Researcher: Which surface of the target does this nanobody cover? The target is a YCII-related domain-containing protein from the Terrabacteria group.

Target sequence: MKYLLIMHMNPTVWESLTEEERNAIMSGHGPFMDAIRESGEFIGTTALADPSNSAVVRVRDGAPVVTDGPYLEAKEYLGGYYLVDVESRERALELAAMIPDAKVDGLGIEVRPVMFSAGTEM

Starting nanobody: EVQLVESGGGLVQPGRSLTLSCAASGFTISGFLMGWYRQAPGKQRELVAAILSDFTNYADSVKGRFTISRDNAKNSIYLQMNSLRPEDTALYYCAARAIFYGNVEYWGQGTQVTVSS

Folding the sequences together gives this model.
């Protein structure tokens, strides 16, 4: 069963942490990744750049219209995700609890089942 | 205090090899996208090679000649530079980027590599 384990970044919470706390969170992804690769549950991960690097494209009257910035102005934004293959929903939740972000007040991991995926190897 | 310290740069003849090293302190590299970037005079800084876990990525201009590696026990990354060319002349920087936390990056001061005949 495939799940996304989704990291949401909250800039207000992040700014309230010390540099040591931030570094511990960021560094803790290494051991987590190693653990799920060892267990064979890791499929992949995608980390996104800051939303200030985003643009939104719309088509109006047959022409593209590009606006810089993120799609939504929200207090939280998508930082990235892990794609995992697990035996159960309960196991997906257990993996999410191991991610450093899950242990931080005001942050959390969204666990979303994958309905369909297809692609080419990059 | 976070620091990245590059070493191993120098003057070398075309076709020769160099190994660059980057020692990190103040954080553990295992969770970071670690990389080598270079900047030649008058040019933009460009990615040379990056490593996260055991996944690597290289600029097309260095594929087959350069190899990035990581030693978690020494909290360090390396760049093995073989078959050096004059166009590889640049200031080489070590960088660490946090995955998922888009604005967090750390940079070293750089080490000069000069390839001339």
């Amino acid at each position: 069963m495939k799940y996304l384990l989704i990291m949401h970044m909250n800039p207000t919470v992040w700014e309230s942490l010390t540099e040591e706390e931030r570094n511990a969170i960021m560094s803790g992804h290494g051991p987590f990744m190693d653990a799920i690769r060892e267990s064979g549950e890791f499929i992949g991960t995608t980390a996104l750049a800051d939303p200030s690097n985003s643009a939104v494209v719309r088509v109006r009257d047959g022409a593209p219209v590009v606006t810089d910035g993120p799609y939504l102005e929200a207090k939280e934004y998508l930082g990235g995700y892990y794609l995992v293959d697990v035996e159960s929903r309960e196991r997906a939740l257990e993996l999410a609890a191991m991610i450093p972000d899950a242990k931080v007040d005001g942050l959390g991991i969204e666990v979303r089942p994958v309905m369909f995926s297809a692609g080419t190897e990059m | 205090e976070v620091q990245l310290v590059e070493s191993g740069g120098g003057l070398v003849q075309p076709g020769r090899s160099l190994t660059l090293s980057c020692a990190a302190s103040g954080f553990t590299i295992s969770g970071f996208l670690m990389g080598w970037y270079r900047q030649a005079p008058g040019k933009q800084r460009e990615l040379v090679a990056a490593i996260l876990s055991d996944f690597t990525n290289y600029a097309d201009s260095v594929k087959g000649r350069f190899t990035i590696s990581r030693d978690n026990a020494k909290n360090s990354i390396y760049l093995q530079m073989n078959s050096l060319r004059p166009e590889d002349t640049a200031l080489y920087y070590c960088a660490a980027r946090a995955i998922f936390y888009g604005n967090v990056e750390y940079w070293g001061q750089g080490t000069q590599v000069t390839v001339s005949s």

Modeller: It covers a helical stretch and the neighbouring strands, where methionines and aromatic rings lie among polar and charged side chains. Every structure and binding change here comes from computation, with no laboratory measurement behind it. Residues are numbered sequentially along each chain, without an antibody scheme, and all mutations are in the binder.

Researcher: In CDR3, F100 rests against target M7, H29, A47, G79, G80 and Y82. What is the prediction for complex formation with F100S?

Modeller: It is predicted to be strongly favoured, and this mutant becomes the working design, the base for further mutations. Serine keeps target M7 and hydrogen-bonds to target D101. The binder shifts, its G31 gaining a backbone bond to target G30 as its T28 loses one to target S27. A small polar residue probably lets the loop settle better than the ring does.

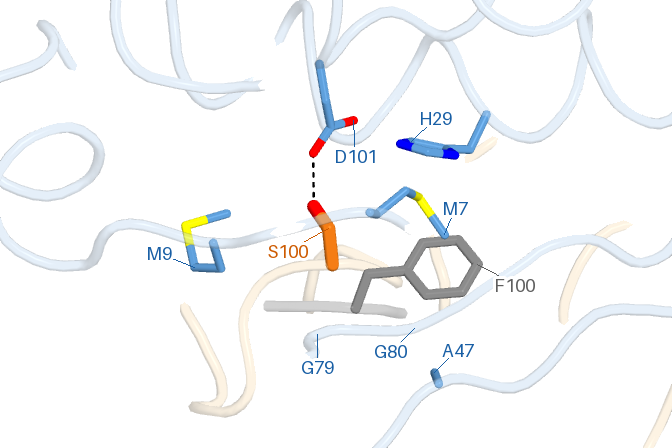
F100S among target M7, H29 and D101, with the old side chain gray, the new one orange and target residues blue. Here and below, any dashes link polar atoms that lie close in one sampled model; some don't hold up in repeat predictions, and the text doesn't count them.

Researcher: Binder G26 grazes target N23, L52 and F55 meet target M33, and Y106 hydrogen-bonds to target E19 and N23. Should I expect G26F/L52F/F55P/Y106T to leave binding intact, or change it?

Modeller: Expect a large change for the worse, so the working design stands. No reliable placement emerges. Proline may distort CDR2, and threonine may fall short of the tyrosine's partners, but neither effect is isolated.

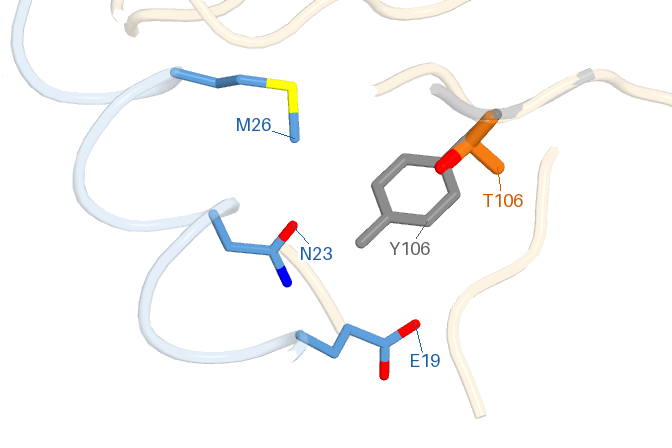
Y106T, with the mutant laid onto the earlier design's pose, near target E19, N23 and M26.

Researcher: What does G26A/F27M/R97G/S100D do to affinity? Binder G26 and F27 skim target N23, R97 bonds to the backbone of target L48, and S100 to target D101.

Modeller: It reduces predicted affinity and is set aside. Neither new CDR1 residue holds a contact, and glycine loses the arginine's bond. The aspartate sits near target D101, so repulsion between like charges plausibly contributes.

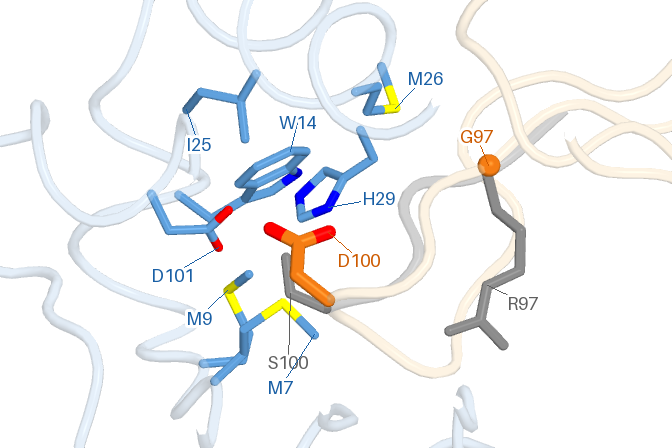
S100D and R97G with target M7, M26, H29 and D101.

Researcher: Binder G26 and S30 hardly reach the target, G31 bonds to target G30, and S53 to target D34 and R37. Would dropping G26A/S30G/G31A/S53R from the panel mean missing a better binder?

Modeller: No, it is predicted to bind about the same, and is not kept. Arginine forms a salt bridge with target D34 and bonds to the G30 backbone, while binder A31 leans on target S27. The new interactions may simply offset the old.

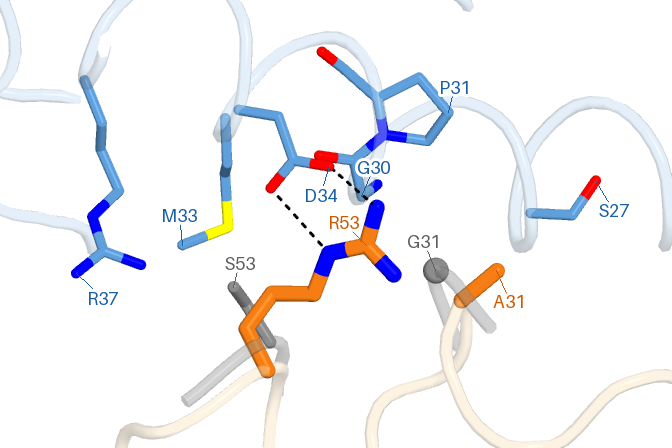
S53R and G31A beside target S27, G30, D34 and R37.

Researcher: Predict the effect of S30P/L52I/S100T/Y101K on complex formation. Binder S30 brushes target S27, L52 touches target M33, S100 bonds to target D101, and Y101 lies against target M9, P11 and W14 while bonding to E15.

Modeller: It is predicted to be essentially unaffected, so nothing carries forward. Isoleucine covers target H29, G30 and M33, and threonine keeps the D101 bond. Lysine lies along the tyrosine's partners and pairs with target E15, so these replacements seem to preserve the relevant chemistry.

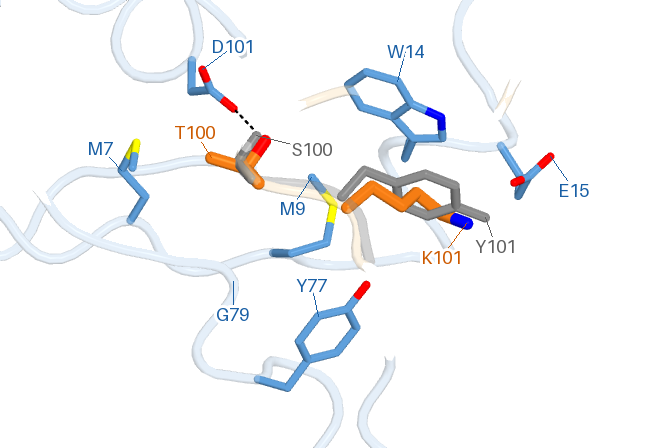
S100T and Y101K with target M7, M9, W14, E15 and D101.

Researcher: Binder I99 nestles against target M7, H29 and A47. S100 and Y101 bond to target D101 and E15 respectively, and the G102 backbone to target D50 and Y77. Does I99R/S100T/Y101L/G102D preserve binding or change it?

Modeller: Predicted binding changes sharply for the worse, and the mutant is discarded. Without a dependable arrangement, the contacts cannot say why. Arginine may be costly in a largely nonpolar site, or the loop may need its glycine.

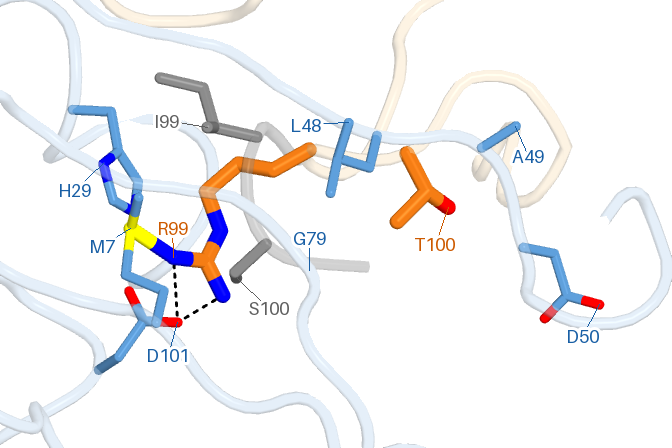
I99R and S100T near target M7, H29, D50 and D101.

Researcher: Binder F32 covers target N23, M26 and S27, while S100, N103 and Y106 bond to target D101, D50 and the E19 and N23 pair, respectively. How does F32E/S100L/N103D/Y106F affect affinity?

Modeller: It greatly lowers predicted affinity, so the working design stays. The complex is too uncertain to read, though leucine and phenylalanine remove hydrogen-bonding hydroxyls, and aspartate could repel target D50.

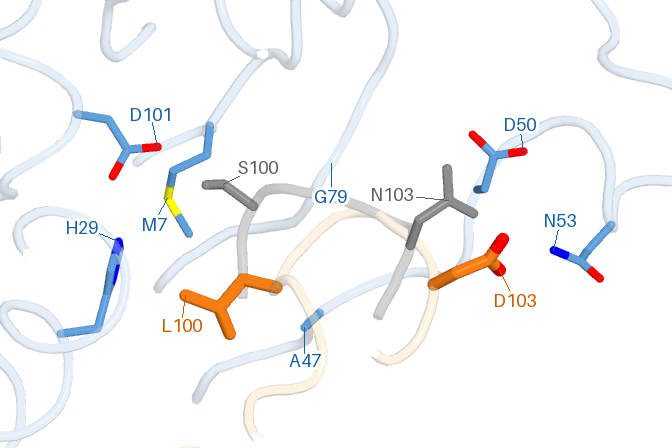
S100L and N103D near target M7, H29, D50 and D101.

Researcher: I'm tempted to skip L52F alone, where the CDR2 leucine touches target M33. Would I miss a better binder?

Modeller: No, modelled binding is about level, and leucine stays. The ring reaches target H29 and T45 as well as M33, but binder G31 loses its backbone bond. There appears to be room for extra bulk, with no net reward.

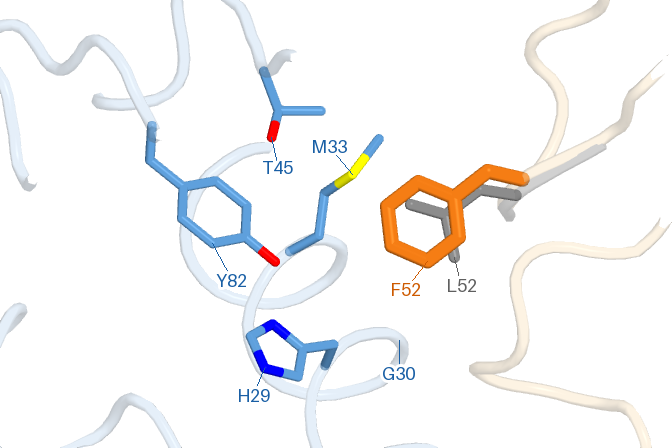
L52F beside target H29, M33 and T45.

Researcher: How would complex formation respond to I99F, replacing the isoleucine against target M7, H29 and A47?

Modeller: It is predicted to be about unchanged, so the mutant is not adopted. Phenylalanine adds target T45, T46 and Y82 on the strands, while binder G102 and N103 lose their bonds to target D50. Wider packing may be paid for further along the loop.

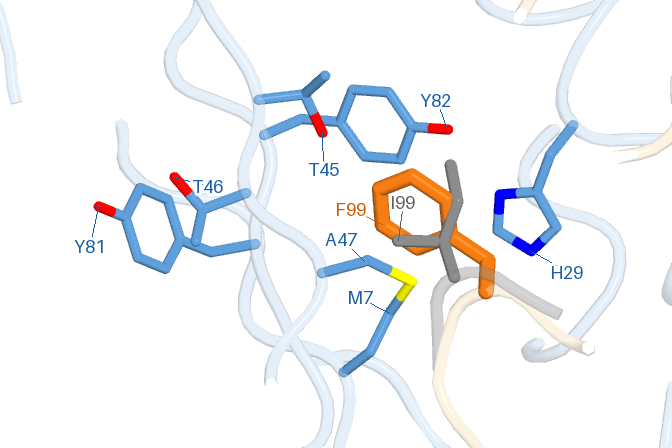
I99F among target M7, H29, T45, T46, A47 and Y82.

Researcher: Binder A98, in CDR3, touches target W14 and M26. Should A98G leave binding intact?

Modeller: It changes predicted binding for the better and joins the working design. The contacts don't explain this: glycine only grazes target M26, and binder G31 and S53 lose bonds to target G30 and D34. Extra backbone freedom might ease the loop's fit.

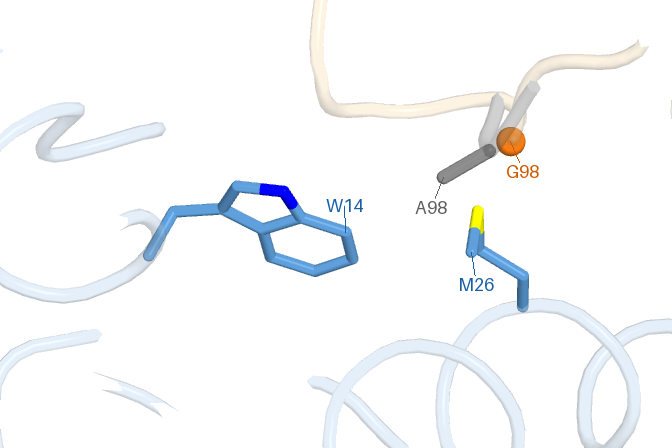
A98G next to target W14 and M26.

Researcher: What happens to affinity with F27Y/F55L/R97L/I99F? Binder F27 skims target N23, F55 meets target M33, R37 and F42, R97 bonds to target L48, and I99 sits against target M7, H29 and A47.

Modeller: Predicted affinity rises, and the whole set carries forward. Y27 settles against target N23, L55 keeps the old ring's partners, L97 only brushes target M26, and F99 spreads over the strands. Binder V2 and G31 gain backbone bonds to target E19 and G30, although other bonds go. No single mutation can take the credit, and I99F alone is neutral in the earlier background.

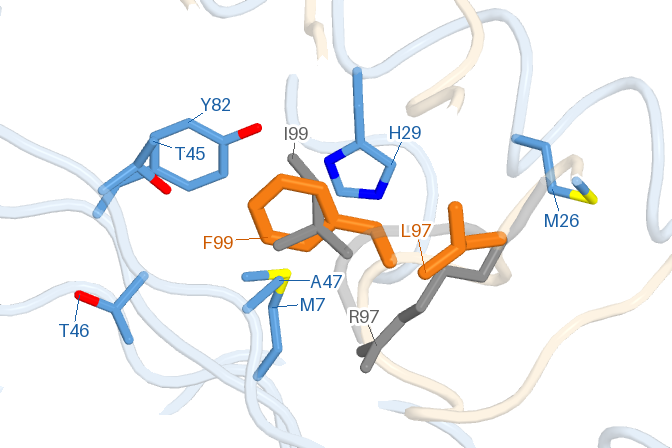
I99F and R97L with target M7, M26, H29, T45 and Y82.

Researcher: Binder L52 now lies across target H29, G30 and M33. Would omitting L52G cost me a better binder?

Modeller: No, drop it; predicted binding declines steeply. Glycine scarcely reaches target M33. Since isoleucine and phenylalanine appear tolerated here, the position probably needs a substantial hydrophobic side chain to cover the helix.

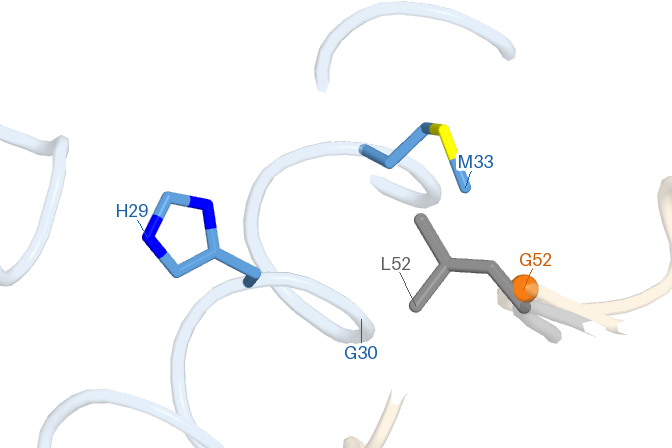
L52G facing target H29, G30 and M33.

Researcher: Binder G31 bonds to target G30, D54 pairs with target R37 close to D34, L97 brushes target M26, and E105 engages target W14, M26 and R22. Predict complex formation for G31I/D54N/L97I/E105D.

Modeller: It is predicted to be disfavoured, leaving the working design as it is. I31 touches target S27 and P31 without the backbone bond, and I97 remains marginal. N54 and the shorter D105 hydrogen-bond to target R37 and W14, but the salt bridges to R37 and R22 disappear, which may account for part of the decline.

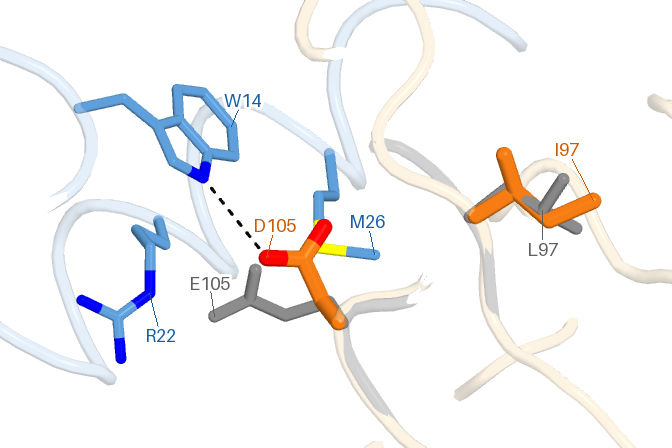
E105D and L97I beside target W14, R22 and M26.

Researcher: In CDR1, F32 spans target N23, M26 and S27. Should I expect F32N to alter binding?

Modeller: Yes, expect it to weaken, so phenylalanine stays. Of those partners, asparagine holds only S27, bonding to its backbone. That bond apparently cannot replace a broad ring lying along the helix.

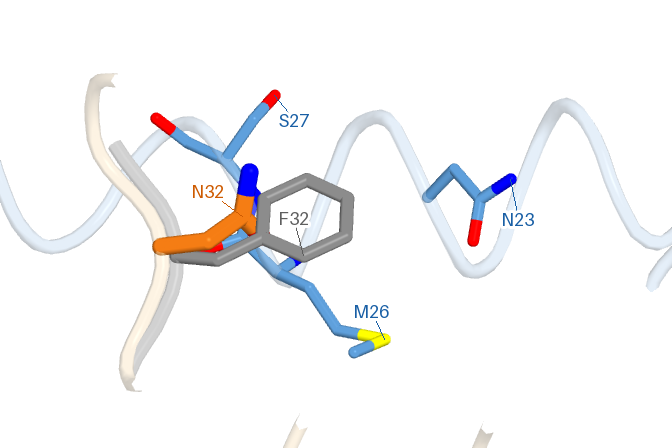
F32N against target N23, M26 and S27.

Researcher: Binder Y27 touches target N23, L52 covers the helix around target M33, and the S100 and Y101 hydroxyls bond to target D101 and E15. What does Y27F/L52F/S100F/Y101F do to affinity?

Modeller: It cuts predicted affinity substantially and is rejected. F52 keeps the leucine's partners, F27 loosens, and the bonds to target D101, E15 and Y77 vanish. F100 touches more of the strands, yet the earlier benefit of F100S makes it a likely contributor to the loss.

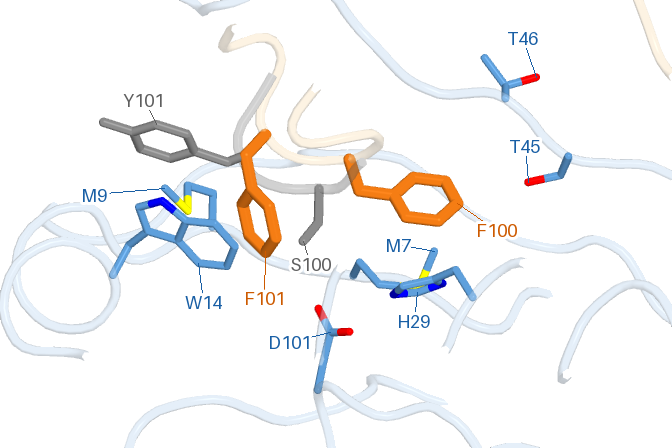
S100F and Y101F among target M7, M9, W14, H29 and D101.

Researcher: Binder Y101 rests on target M9, P11 and W14 and bonds to E15 and Y77. If I leave out Y101H, am I overlooking a better binder?

Modeller: No, computed binding is much the same, and tyrosine remains. Histidine retains target M9, W14 and the backbone bond to Y77, suggesting that the E15 bond is dispensable.

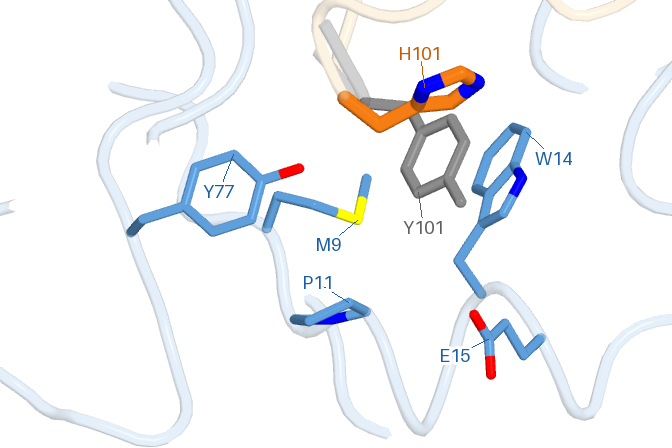
Y101H with target M9, P11, W14, E15 and Y77.

Researcher: What is the outlook for complex formation with G31T/F99H/S100F/E105Y? Binder G31 bonds to target G30, F99 covers the strands, S100 bonds to target D101, and E105 pairs with target R22.

Modeller: It is predicted to be strongly disfavoured, so none is retained. Threonine bonds to target S27 instead, histidine finds no stable contact, F100 forfeits the D101 bond, and tyrosine replaces the salt bridge with a hydrogen bond. F100 takes over target M7, H29, A47 and Y82 from its neighbour, hinting that a ring here competes with position 99.

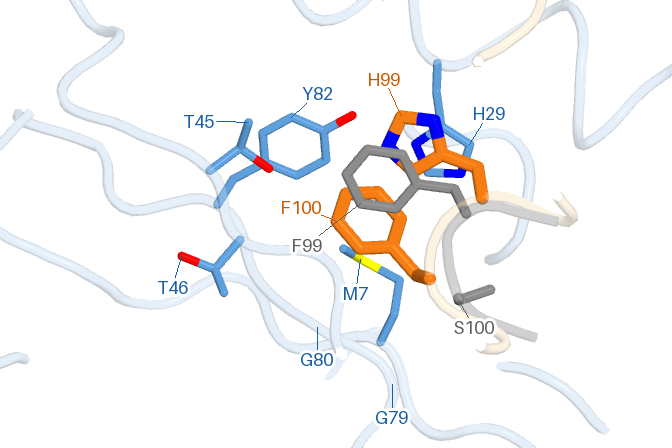
S100F and F99H near target M7, H29, T45 and Y82.

Researcher: In CDR2, L55 meets target M33, R37 and F42. Does L55Y change binding or leave it intact?

Modeller: It is predicted to leave it intact, and leucine is kept. Tyrosine holds the same partners and adds a hydrogen bond to target R37, perhaps worth little in competition with water.

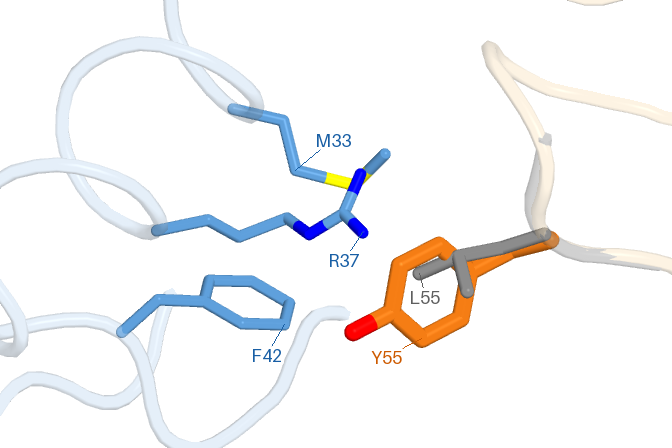
L55Y beside target M33, R37 and F42.

Researcher: In CDR3, N103 touches target D50. What does N103R do to affinity?

Modeller: It leaves predicted affinity about where it is, so asparagine stays. Arginine forms salt bridges with target E15 and D50, but the cost of ordering and desolvating a long charged side chain may cancel the gain.

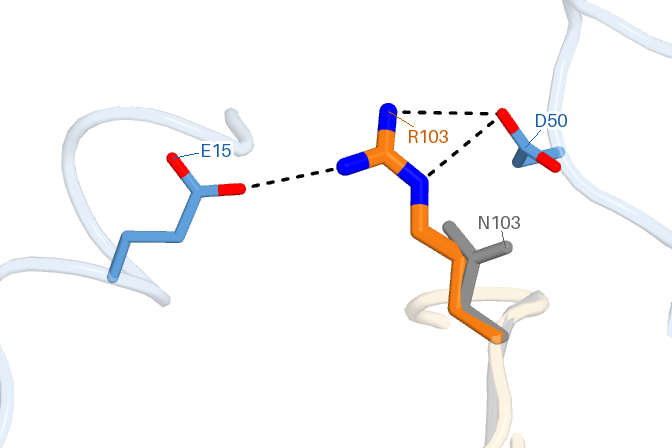
N103R with target E15 and D50.

Researcher: Which design comes out best overall?

Modeller: The one carrying F27Y/F55L/R97L/A98G/I99F/F100S. It is predicted to bind far better than the start, with a confidently modelled interface.

Final sequence: EVQLVESGGGLVQPGRSLTLSCAASGYTISGFLMGWYRQAPGKQRELVAAILSDLTNYADSVKGRFTISRDNAKNSIYLQMNSLRPEDTALYYCAALGFSYGNVEYWGQGTQVTVSS

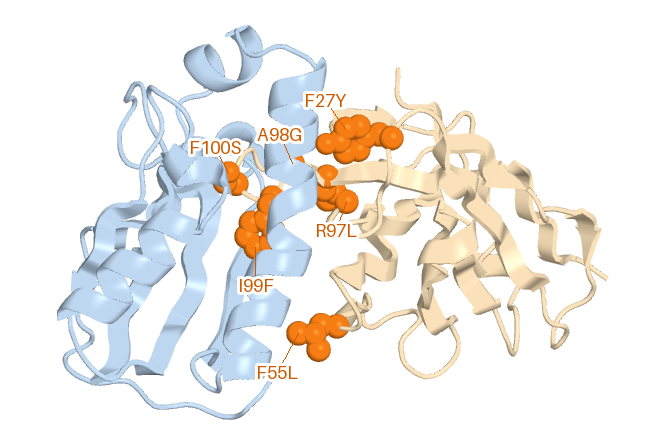
The whole final complex, with the target pale blue, the binder pale orange and side chains that differ from the start as orange spheres.

Researcher: What does this target want from a binder?

Modeller: The predictions favour a CDR3 with glycine at 98, a hydrophobic residue at 99 against target M7, H29 and A47, and a small hydroxyl side chain at 100 facing target D101. Along the helix, they favour the ring of binder F32 over target M26 and hydrophobic bulk at binder 52 over target M33. Binder 55 and 101 accept several side chains that preserve their packing. The best design also keeps binder D54 and E105 paired with target R37 and R22, and binder G102 and Y106 hydrogen-bonded, though their individual importance is not isolated.

The predictions argue against stripping the packing at binder 32 or 52 and against phenylalanine at 100. Less certainly, because the evidence comes from combined mutations, they discourage an acid at 100 and polar or charged residues at 99. Extra hydrogen bonds or salt bridges from binder 55 and 103 bring no clear predicted gain.